The binder covers a largely helical surface of a DUF3826 domain-containing protein from Bacteroides acidifaciens, where aliphatic and aromatic side chains lie among charged ones. All structures and binding effects described here are computed, and none has been measured.

Target sequence: MKGLRRVLTEEQIEQILDKYTVGKVAFTLKGYQAIVPNMTEEETAFVLEQLKLAREQAIDYKNMKQISAVFEIYKTKCEQYFNEHGRNWRQMFKDYVNKRNAEKKAQGKKK

The starting design is a 67-residue minibinder with two helices: SEVEEVEEIIDREMKKFEKEIDKKFEEFLDKDEDSEEHYRILERLFFLLNIGPKYLPFIILRNILRN

Here is the predicted structure of the unmutated complex.
Amino acid sequence: MKGLRRVLTEEQIEQILDKYTVGKVAFTLKGYQAIVPNMTEEETAFVLEQLKLAREQAIDYKNMKQISAVFEIYKTKCEQYFNEHGRNWRQMFKDYVNKRNAEKKAQGKKK
Amino acid sequence: SEVEEVEEIIDREMKKFEKEIDKKFEEFLDKDEDSEEHYRILERLFFLLNIGPKYLPFIILRNILRN
């Protein structure tokens, strides 16, 4: 057991993990909202549930590869959900990219 | 306190990671290509920006706590 573990209790470790995992769900949701035009409450609820499930499974893993694998599952489930419910995920992402490029061009950041 | 010291380390490492990935995303975005590979790369970088930072604290904390 090395230095910092000797000074942190299990409760302190859990508090740190909760702060950084719970507080980031809203940030990820904003990402989806930027891609999905007029994202509905039903769509939002589905994405939030997938992010919650991904967080719960990822918390048990010890490395980036395993954590990324968990999130790829839920990323795929979200994309499939949109495609099955009247959206086109691929086209929405392409539209987002094109919007970002148009905004940068209008601001003079891109030639 | 010890909690605050750990949080500062996590915040610093998260900011570094986010800045690096955001720089890569902007560099690829500026290419303004219309190819499937271009969009795949951008989507992967977008995913890292929105997913990677959310779980980076977990990895950093575990690395700090390992022997």

Every mutation is in the binder. Each round modifies the best design so far and is compared with it, and mutations carry forward only where stated.

Problem 1. What does isoleucine in place of Val6, in the first helix, do?

Solution. The modelled interaction stays about the same. Isoleucine keeps valine's contacts with target Leu4 and Ile16 and also reaches Leu8, but this extra packing brings no evident benefit.

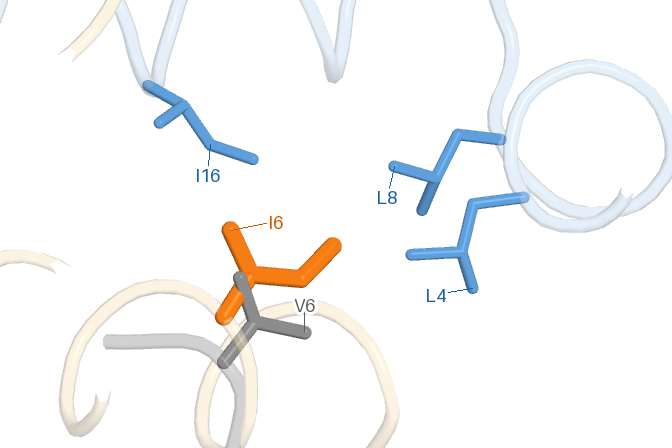
Isoleucine in place of Val6 beside target Leu4, Leu8 and Ile16, with the old side chain gray, the new one orange and the target's residues blue. Only one of the repeated predictions is pictured each time, with dashes for its possible hydrogen bonds; the text counts only contacts that most of the models share.

Problem 2. What follows from leucine in place of Lys54, in the second helix?

Solution. The modelled interaction gets much stronger. Lysine lies against target Lys24 and Phe71 and hydrogen-bonds to Thr28. Leucine gives up the bond but touches all of these, plus target Thr21, Val25 and Leu51. A branched nonpolar side chain probably fills this hydrophobic site better, without the cost of burying a charge. Leu54 carries forward.

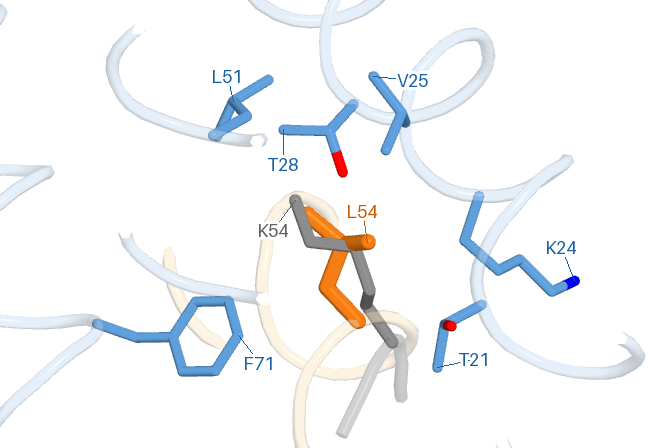
Leucine in place of Lys54, with target Thr21, Lys24, Val25, Thr28, Leu51 and Phe71.

Problem 3. How does the binder fare with leucine in place of Glu2 and glutamine in place of Asn50?

Solution. The modelled interaction weakens. Near the binder's N-terminus, Leu2 trades target Leu4 for Leu8. In the second helix, the longer Gln50 moves its side-chain hydrogen bond from the backbone of target Thr28 to that of Gly31. Either mutation could be responsible.

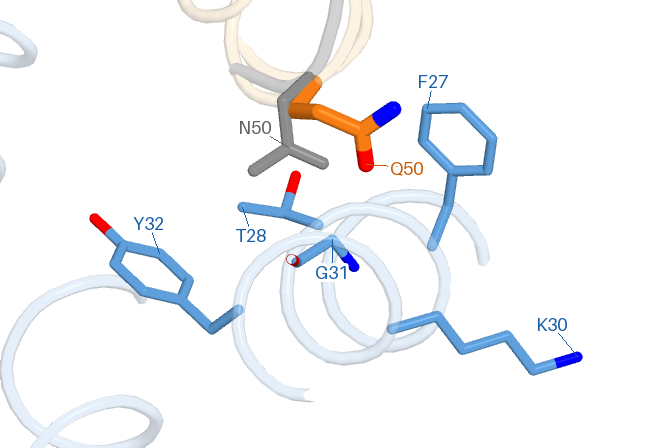
Glutamine in place of Asn50, with target Phe27, Thr28 and Gly31.

Problem 4. What about leucine in place of Glu26, isoleucine in place of Tyr39 and glutamate in place of Ile59?

Solution. Little changes in the modelled interaction. Leu26 cannot keep the salt bridges to target Arg100 and Lys104. Ile39 loses tyrosine's hydrogen bond to target Asn98 and shifts toward Arg90 and Phe93, while Glu59 bonds to the backbone of target Ser68. Losses and gains may cancel.

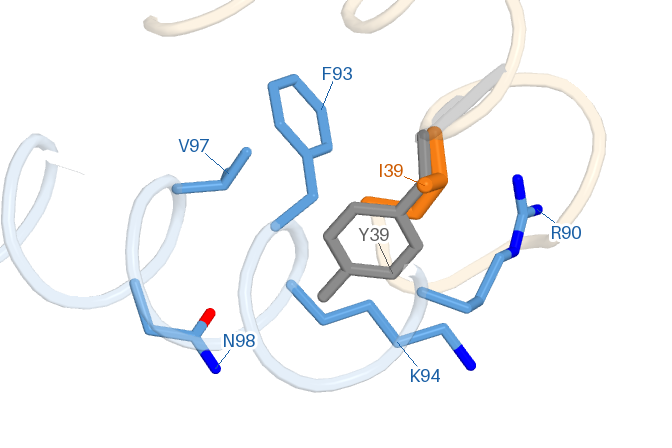
Isoleucine in place of Tyr39, with target Arg90, Phe93, Lys94, Val97 and Asn98.

Problem 5. Does asparagine in place of Asp11 matter?

Solution. The modelled interaction holds roughly steady. Aspartate packs against and hydrogen-bonds to target Tyr20, which the neutral amide only grazes, so that bond appears dispensable.

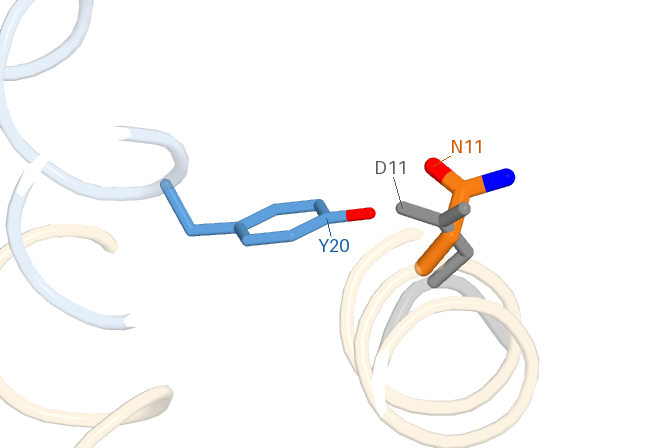
Asparagine in place of Asp11, with target Tyr20.

Problem 6. What is the effect of phenylalanine in place of Tyr55?

Solution. There is no appreciable change in the modelled interaction. Both rings rest against target Ser68 and Phe71, suggesting that the hydroxyl adds little.

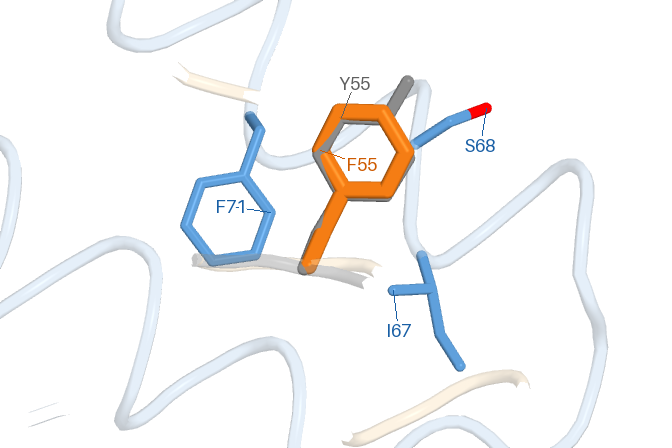
Phenylalanine in place of Tyr55, with target Ser68 and Phe71.

Problem 7. What comes of alanine in place of Leu42 and tryptophan in place of Arg44?

Solution. The modelled interaction is about as strong as before. The smaller Ala42 still touches target Phe93 but no longer Val97, and Trp44 replaces a salt bridge to target Glu72 with packing. New salt bridges elsewhere, including binder Glu18 to target Lys24, may compensate.

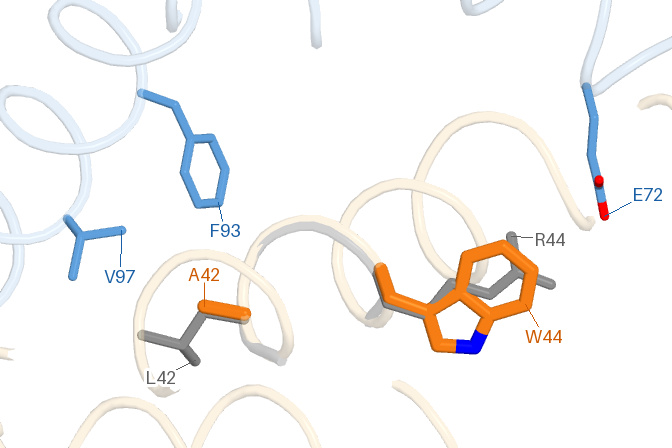
Alanine in place of Leu42 and tryptophan in place of Arg44, with target Glu72, Phe93 and Val97.

Problem 8. What happens with glycine in place of Asp32, tyrosine in place of Arg44 and leucine in place of Asn50?

Solution. The modelled interaction gets weaker. In the binder's loop, Gly32 forfeits a hydrogen bond to target Asn101 and a salt bridge to Lys105. Tyr44 has no lasting target contact. Leu50 reaches target Tyr32 but loses the side-chain bond to Thr28. These combined polar losses plausibly outweigh the added packing.

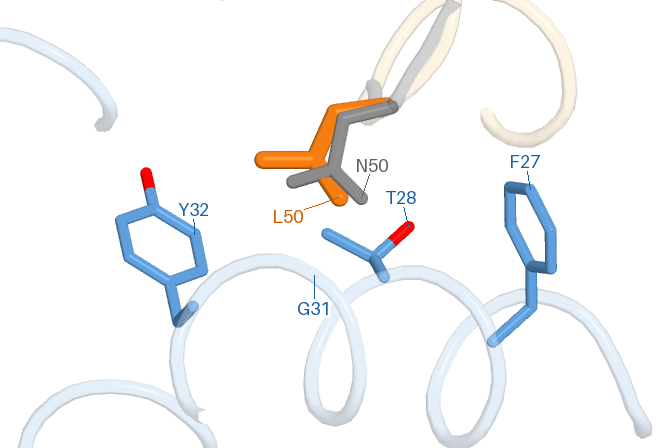
Leucine in place of Asn50, with target Thr28, Gly31 and Tyr32.

Problem 9. And alanine in place of Phe25, tyrosine in place of Arg40 and leucine in place of Asn50?

Solution. The result is a weaker modelled interaction. Positions 25 and 40 scarcely meet the target before or after. Leu50 again lacks the side-chain bond to target Thr28, and binder Glu2 and Val6 slip away from target Leu4. No single cause can be separated.

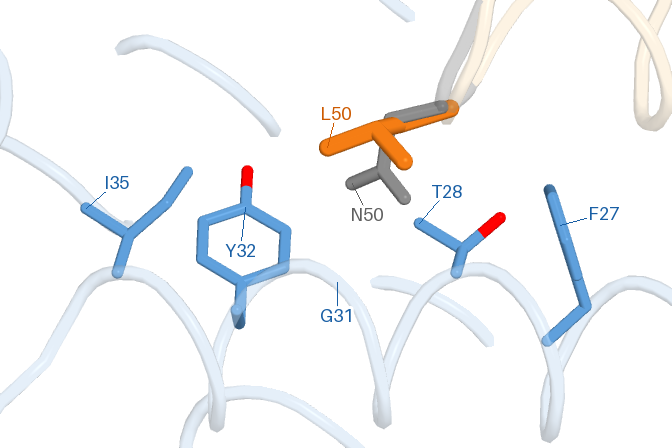
Leucine in place of Asn50, with target Thr28 and Gly31.

Problem 10. How do arginine in place of Glu2 and serine in place of Leu54 affect the complex?

Solution. The modelled interaction becomes much weaker. Arg2 retains the contacts with target Leu4 and Val7. Small, polar Ser54, however, loses target Val25, Thr28, Leu51 and Phe71 and only brushes the site's edge. Given round 2, emptying this site is the likelier cause.

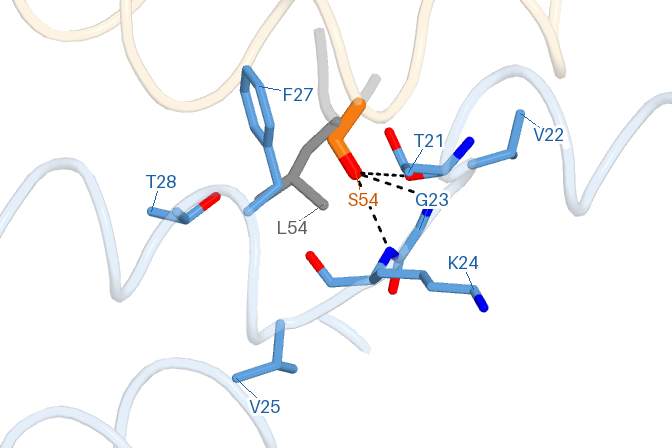
Serine in place of Leu54, with target Thr21, Lys24, Val25, Phe27 and Thr28.

Problem 11. What results from phenylalanine in place of Leu42, tyrosine in place of Glu43 and glutamate in place of Arg62?

Solution. Together they weaken the modelled interaction. Phe42 keeps leucine's partners. Tyr43 exchanges a hydrogen bond to target Trp89 and a salt bridge to Arg90 for hydrogen bonds to Lys75 and Glu79. Glu62 loses a bond to the backbone of target Ile59. Removing the like-charge pairing of binder Glu43 with target Glu79 apparently does not offset the rest.

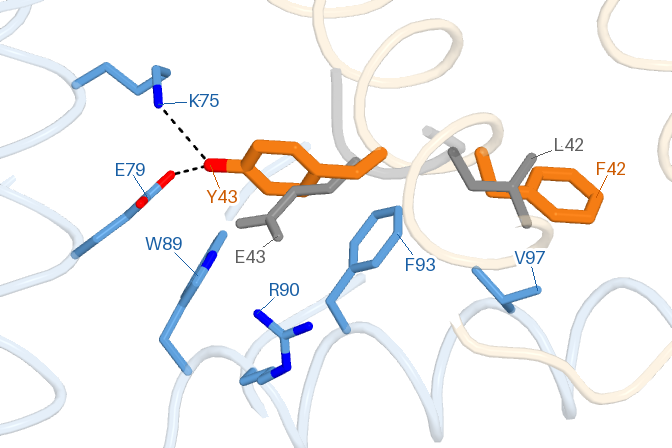
Tyrosine in place of Glu43 and phenylalanine in place of Leu42, with target Lys75, Glu79, Trp89, Arg90 and Phe93.

Problem 12. What do glutamine in place of Leu42 and histidine in place of Asn50 do?

Solution. They make the modelled interaction much weaker. Gln42 sets a polar amide against nonpolar target Phe93 and Val97, which may be costlier than round 7's smaller side chain. His50 shifts toward target Phe27 and drops the side-chain bond to Thr28. Their individual shares are unknown.

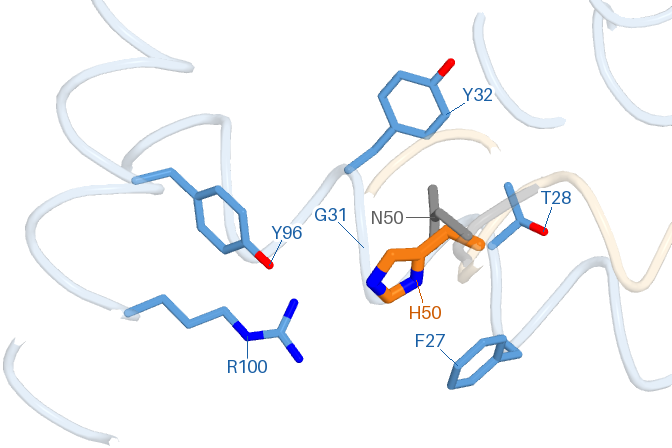
Histidine in place of Asn50, with target Phe27, Thr28 and Gly31.

Problem 13. What about threonine in place of Tyr39, methionine in place of Ile51 and lysine in place of Ile64?

Solution. The modelled interaction comes out weaker. Met51 extends to target Thr28 and Tyr32, but Thr39 loses target Val97 and Asn98, and charged Lys64 leaves target Leu4. Those losses could mask a benefit at position 51.

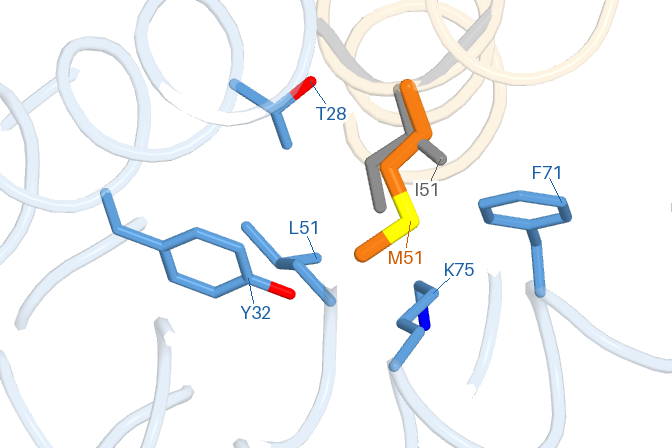
Methionine in place of Ile51, with target Thr28, Tyr32, Phe71 and Lys75.

Problem 14. What does glutamine in place of Asn50 do alone?

Solution. It weakens the modelled interaction. The binder's backbone still bonds to target Thr28, but the side chain gives up its bond and packing there and touches Phe27 instead. Asparagine's shorter reach seems to fit better in this design.

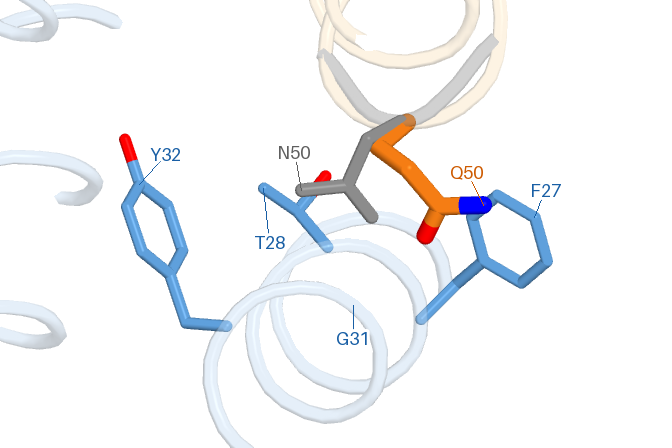
Glutamine in place of Asn50, with target Phe27, Thr28 and Gly31.

Problem 15. How does the design respond to lysine in place of Leu49 and tyrosine in place of Ile51?

Solution. The modelled interaction gets stronger. Position 49 hardly touches target Phe27 either way. Tyr51 keeps isoleucine's contacts with target Phe71 and Lys75, adds Thr28, Tyr32 and Leu51, and hydrogen-bonds to Tyr32. A ring with a polar tip probably suits this partly aromatic site, though it is not tested alone. Both mutations carry forward.

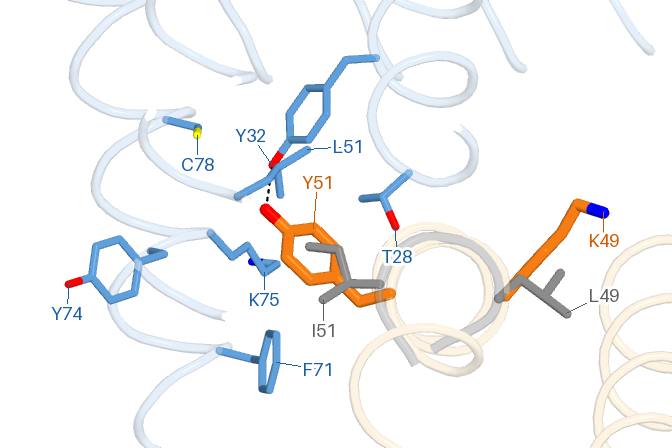
Tyrosine in place of Ile51 and lysine in place of Leu49, with target Thr28, Tyr32, Leu51, Phe71 and Lys75.

Problem 16. What follows from methionine in place of Asn50 and histidine in place of Phe58?

Solution. The modelled interaction remains about level. Met50 trades the side-chain bond to target Thr28 for packing against Gly31 and Tyr32. His58, still a ring, keeps most of phenylalanine's contacts, including target Leu17, Ile59 and Ile67. Opposing effects could be hidden here.

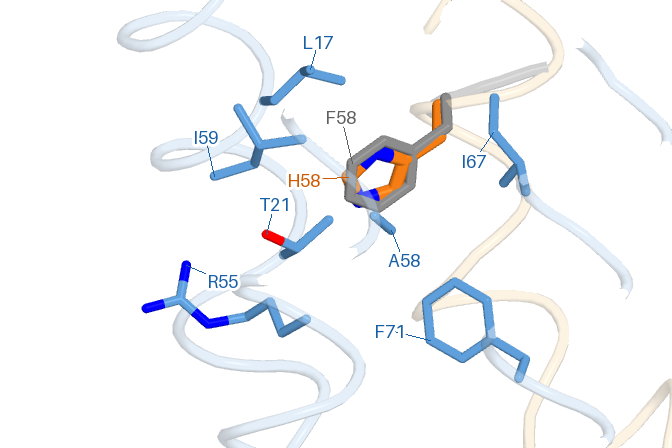
Histidine in place of Phe58, with target Leu17, Ala58, Ile59, Ile67 and Phe71.

Problem 17. What happens with phenylalanine in place of Tyr39 and asparagine in place of both Pro57 and Phe58?

Solution. The modelled interaction grows weaker. Phe39 cannot hydrogen-bond to target Asn98, and Asn57 loses target Thr21. Asn58 retains only target Leu17 from a broad hydrophobic patch, probably the largest cost.

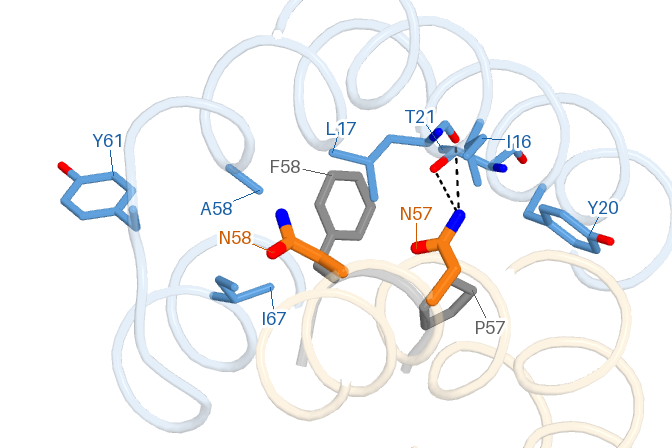
Asparagine in place of Phe58 and Pro57, with target Leu17, Tyr20, Thr21, Ala58 and Ile67.

Problem 18. What does glutamine in place of Asn50 do with binder Lys49 and Tyr51 present?

Solution. This time the modelled interaction is essentially unchanged. Glutamine again loses the side-chain bond to target Thr28 and touches Phe27 and Gly31. These contacts do not explain the difference from round 14, though Tyr51's own contact with target Thr28 might cushion the loss.

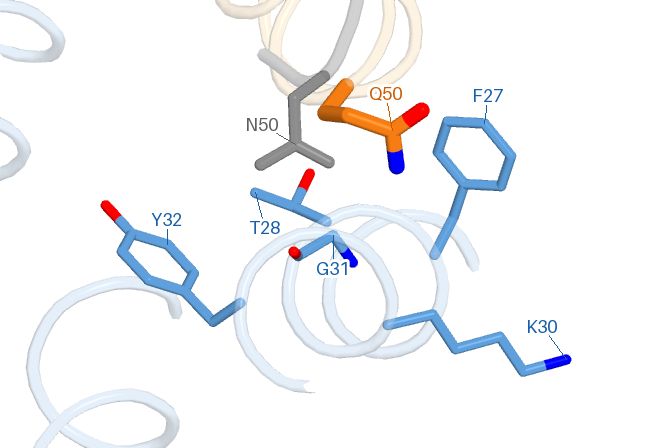
Glutamine in place of Asn50, with target Phe27, Thr28 and Gly31.

Problem 19. What comes of phenylalanine in place of Glu2, arginine in place of Phe47 and methionine in place of Asn50?

Solution. The modelled interaction strengthens. Phe2 trades target Leu4 for Arg6 and Leu8 while keeping Val7. Arg47 leaves target Glu72, stays against Lys75 and forms a salt bridge with Glu79. Met50 packs against target Thr28, Gly31 and Tyr32. Added packing and charge pairing could both contribute, and all three mutations carry forward.

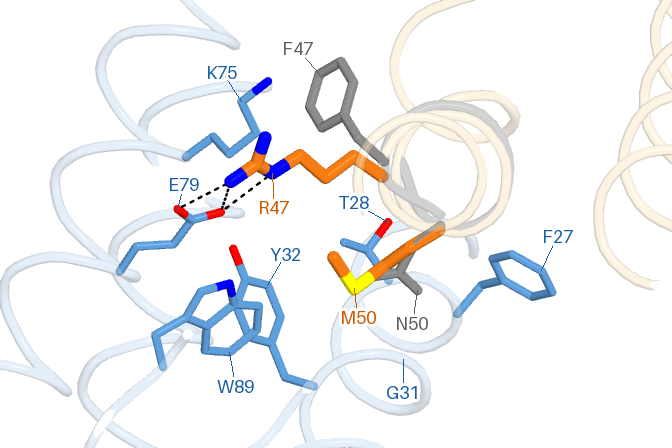
Methionine in place of Asn50 and arginine in place of Phe47, with target Thr28, Gly31, Tyr32, Lys75 and Glu79.

The best design overall combines Phe2, Arg47, Lys49, Met50, Tyr51 and Leu54. Its modelled interaction is much stronger than the starting design's, and its interface is predicted with confidence.

Final sequence: SFVEEVEEIIDREMKKFEKEIDKKFEEFLDKDEDSEEHYRILERLFRLKMYGPLYLPFIILRNILRN

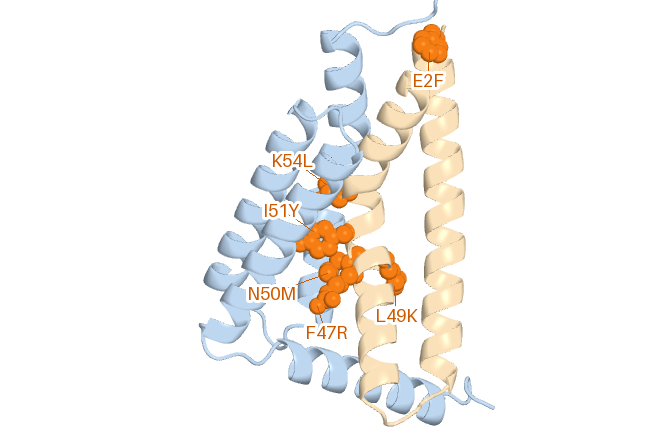
The final complex, with the target pale blue, the binder pale orange and the side chains that differ from the start as orange spheres.

For this target, the predictions chiefly favor filling the hydrophobic sites along the binder's second helix. The clearest preference is leucine at binder position 54, against target Val25 and Phe71. With less certainty, since they come from combined mutations, they favor tyrosine at 51 to reach target Tyr32, a ring at 58 against target Leu17 and Ile67, and a nonpolar side chain at 42 against target Phe93.

Around that core, Phe2, Arg47 and Met50 are favored as a set, with the arginine facing target Glu79. The binder's acidic residues at 26, 30, 32 and 36 complement the target's lysines and arginines, although not every polar contact is needed.

The predictions argue against lysine or serine at binder position 54 and, more tentatively, against polar amides at 42 and 58. Position 50 depends on its surroundings: glutamine never improves the design, and leucine and histidine appear only in designs with weaker modelled interactions.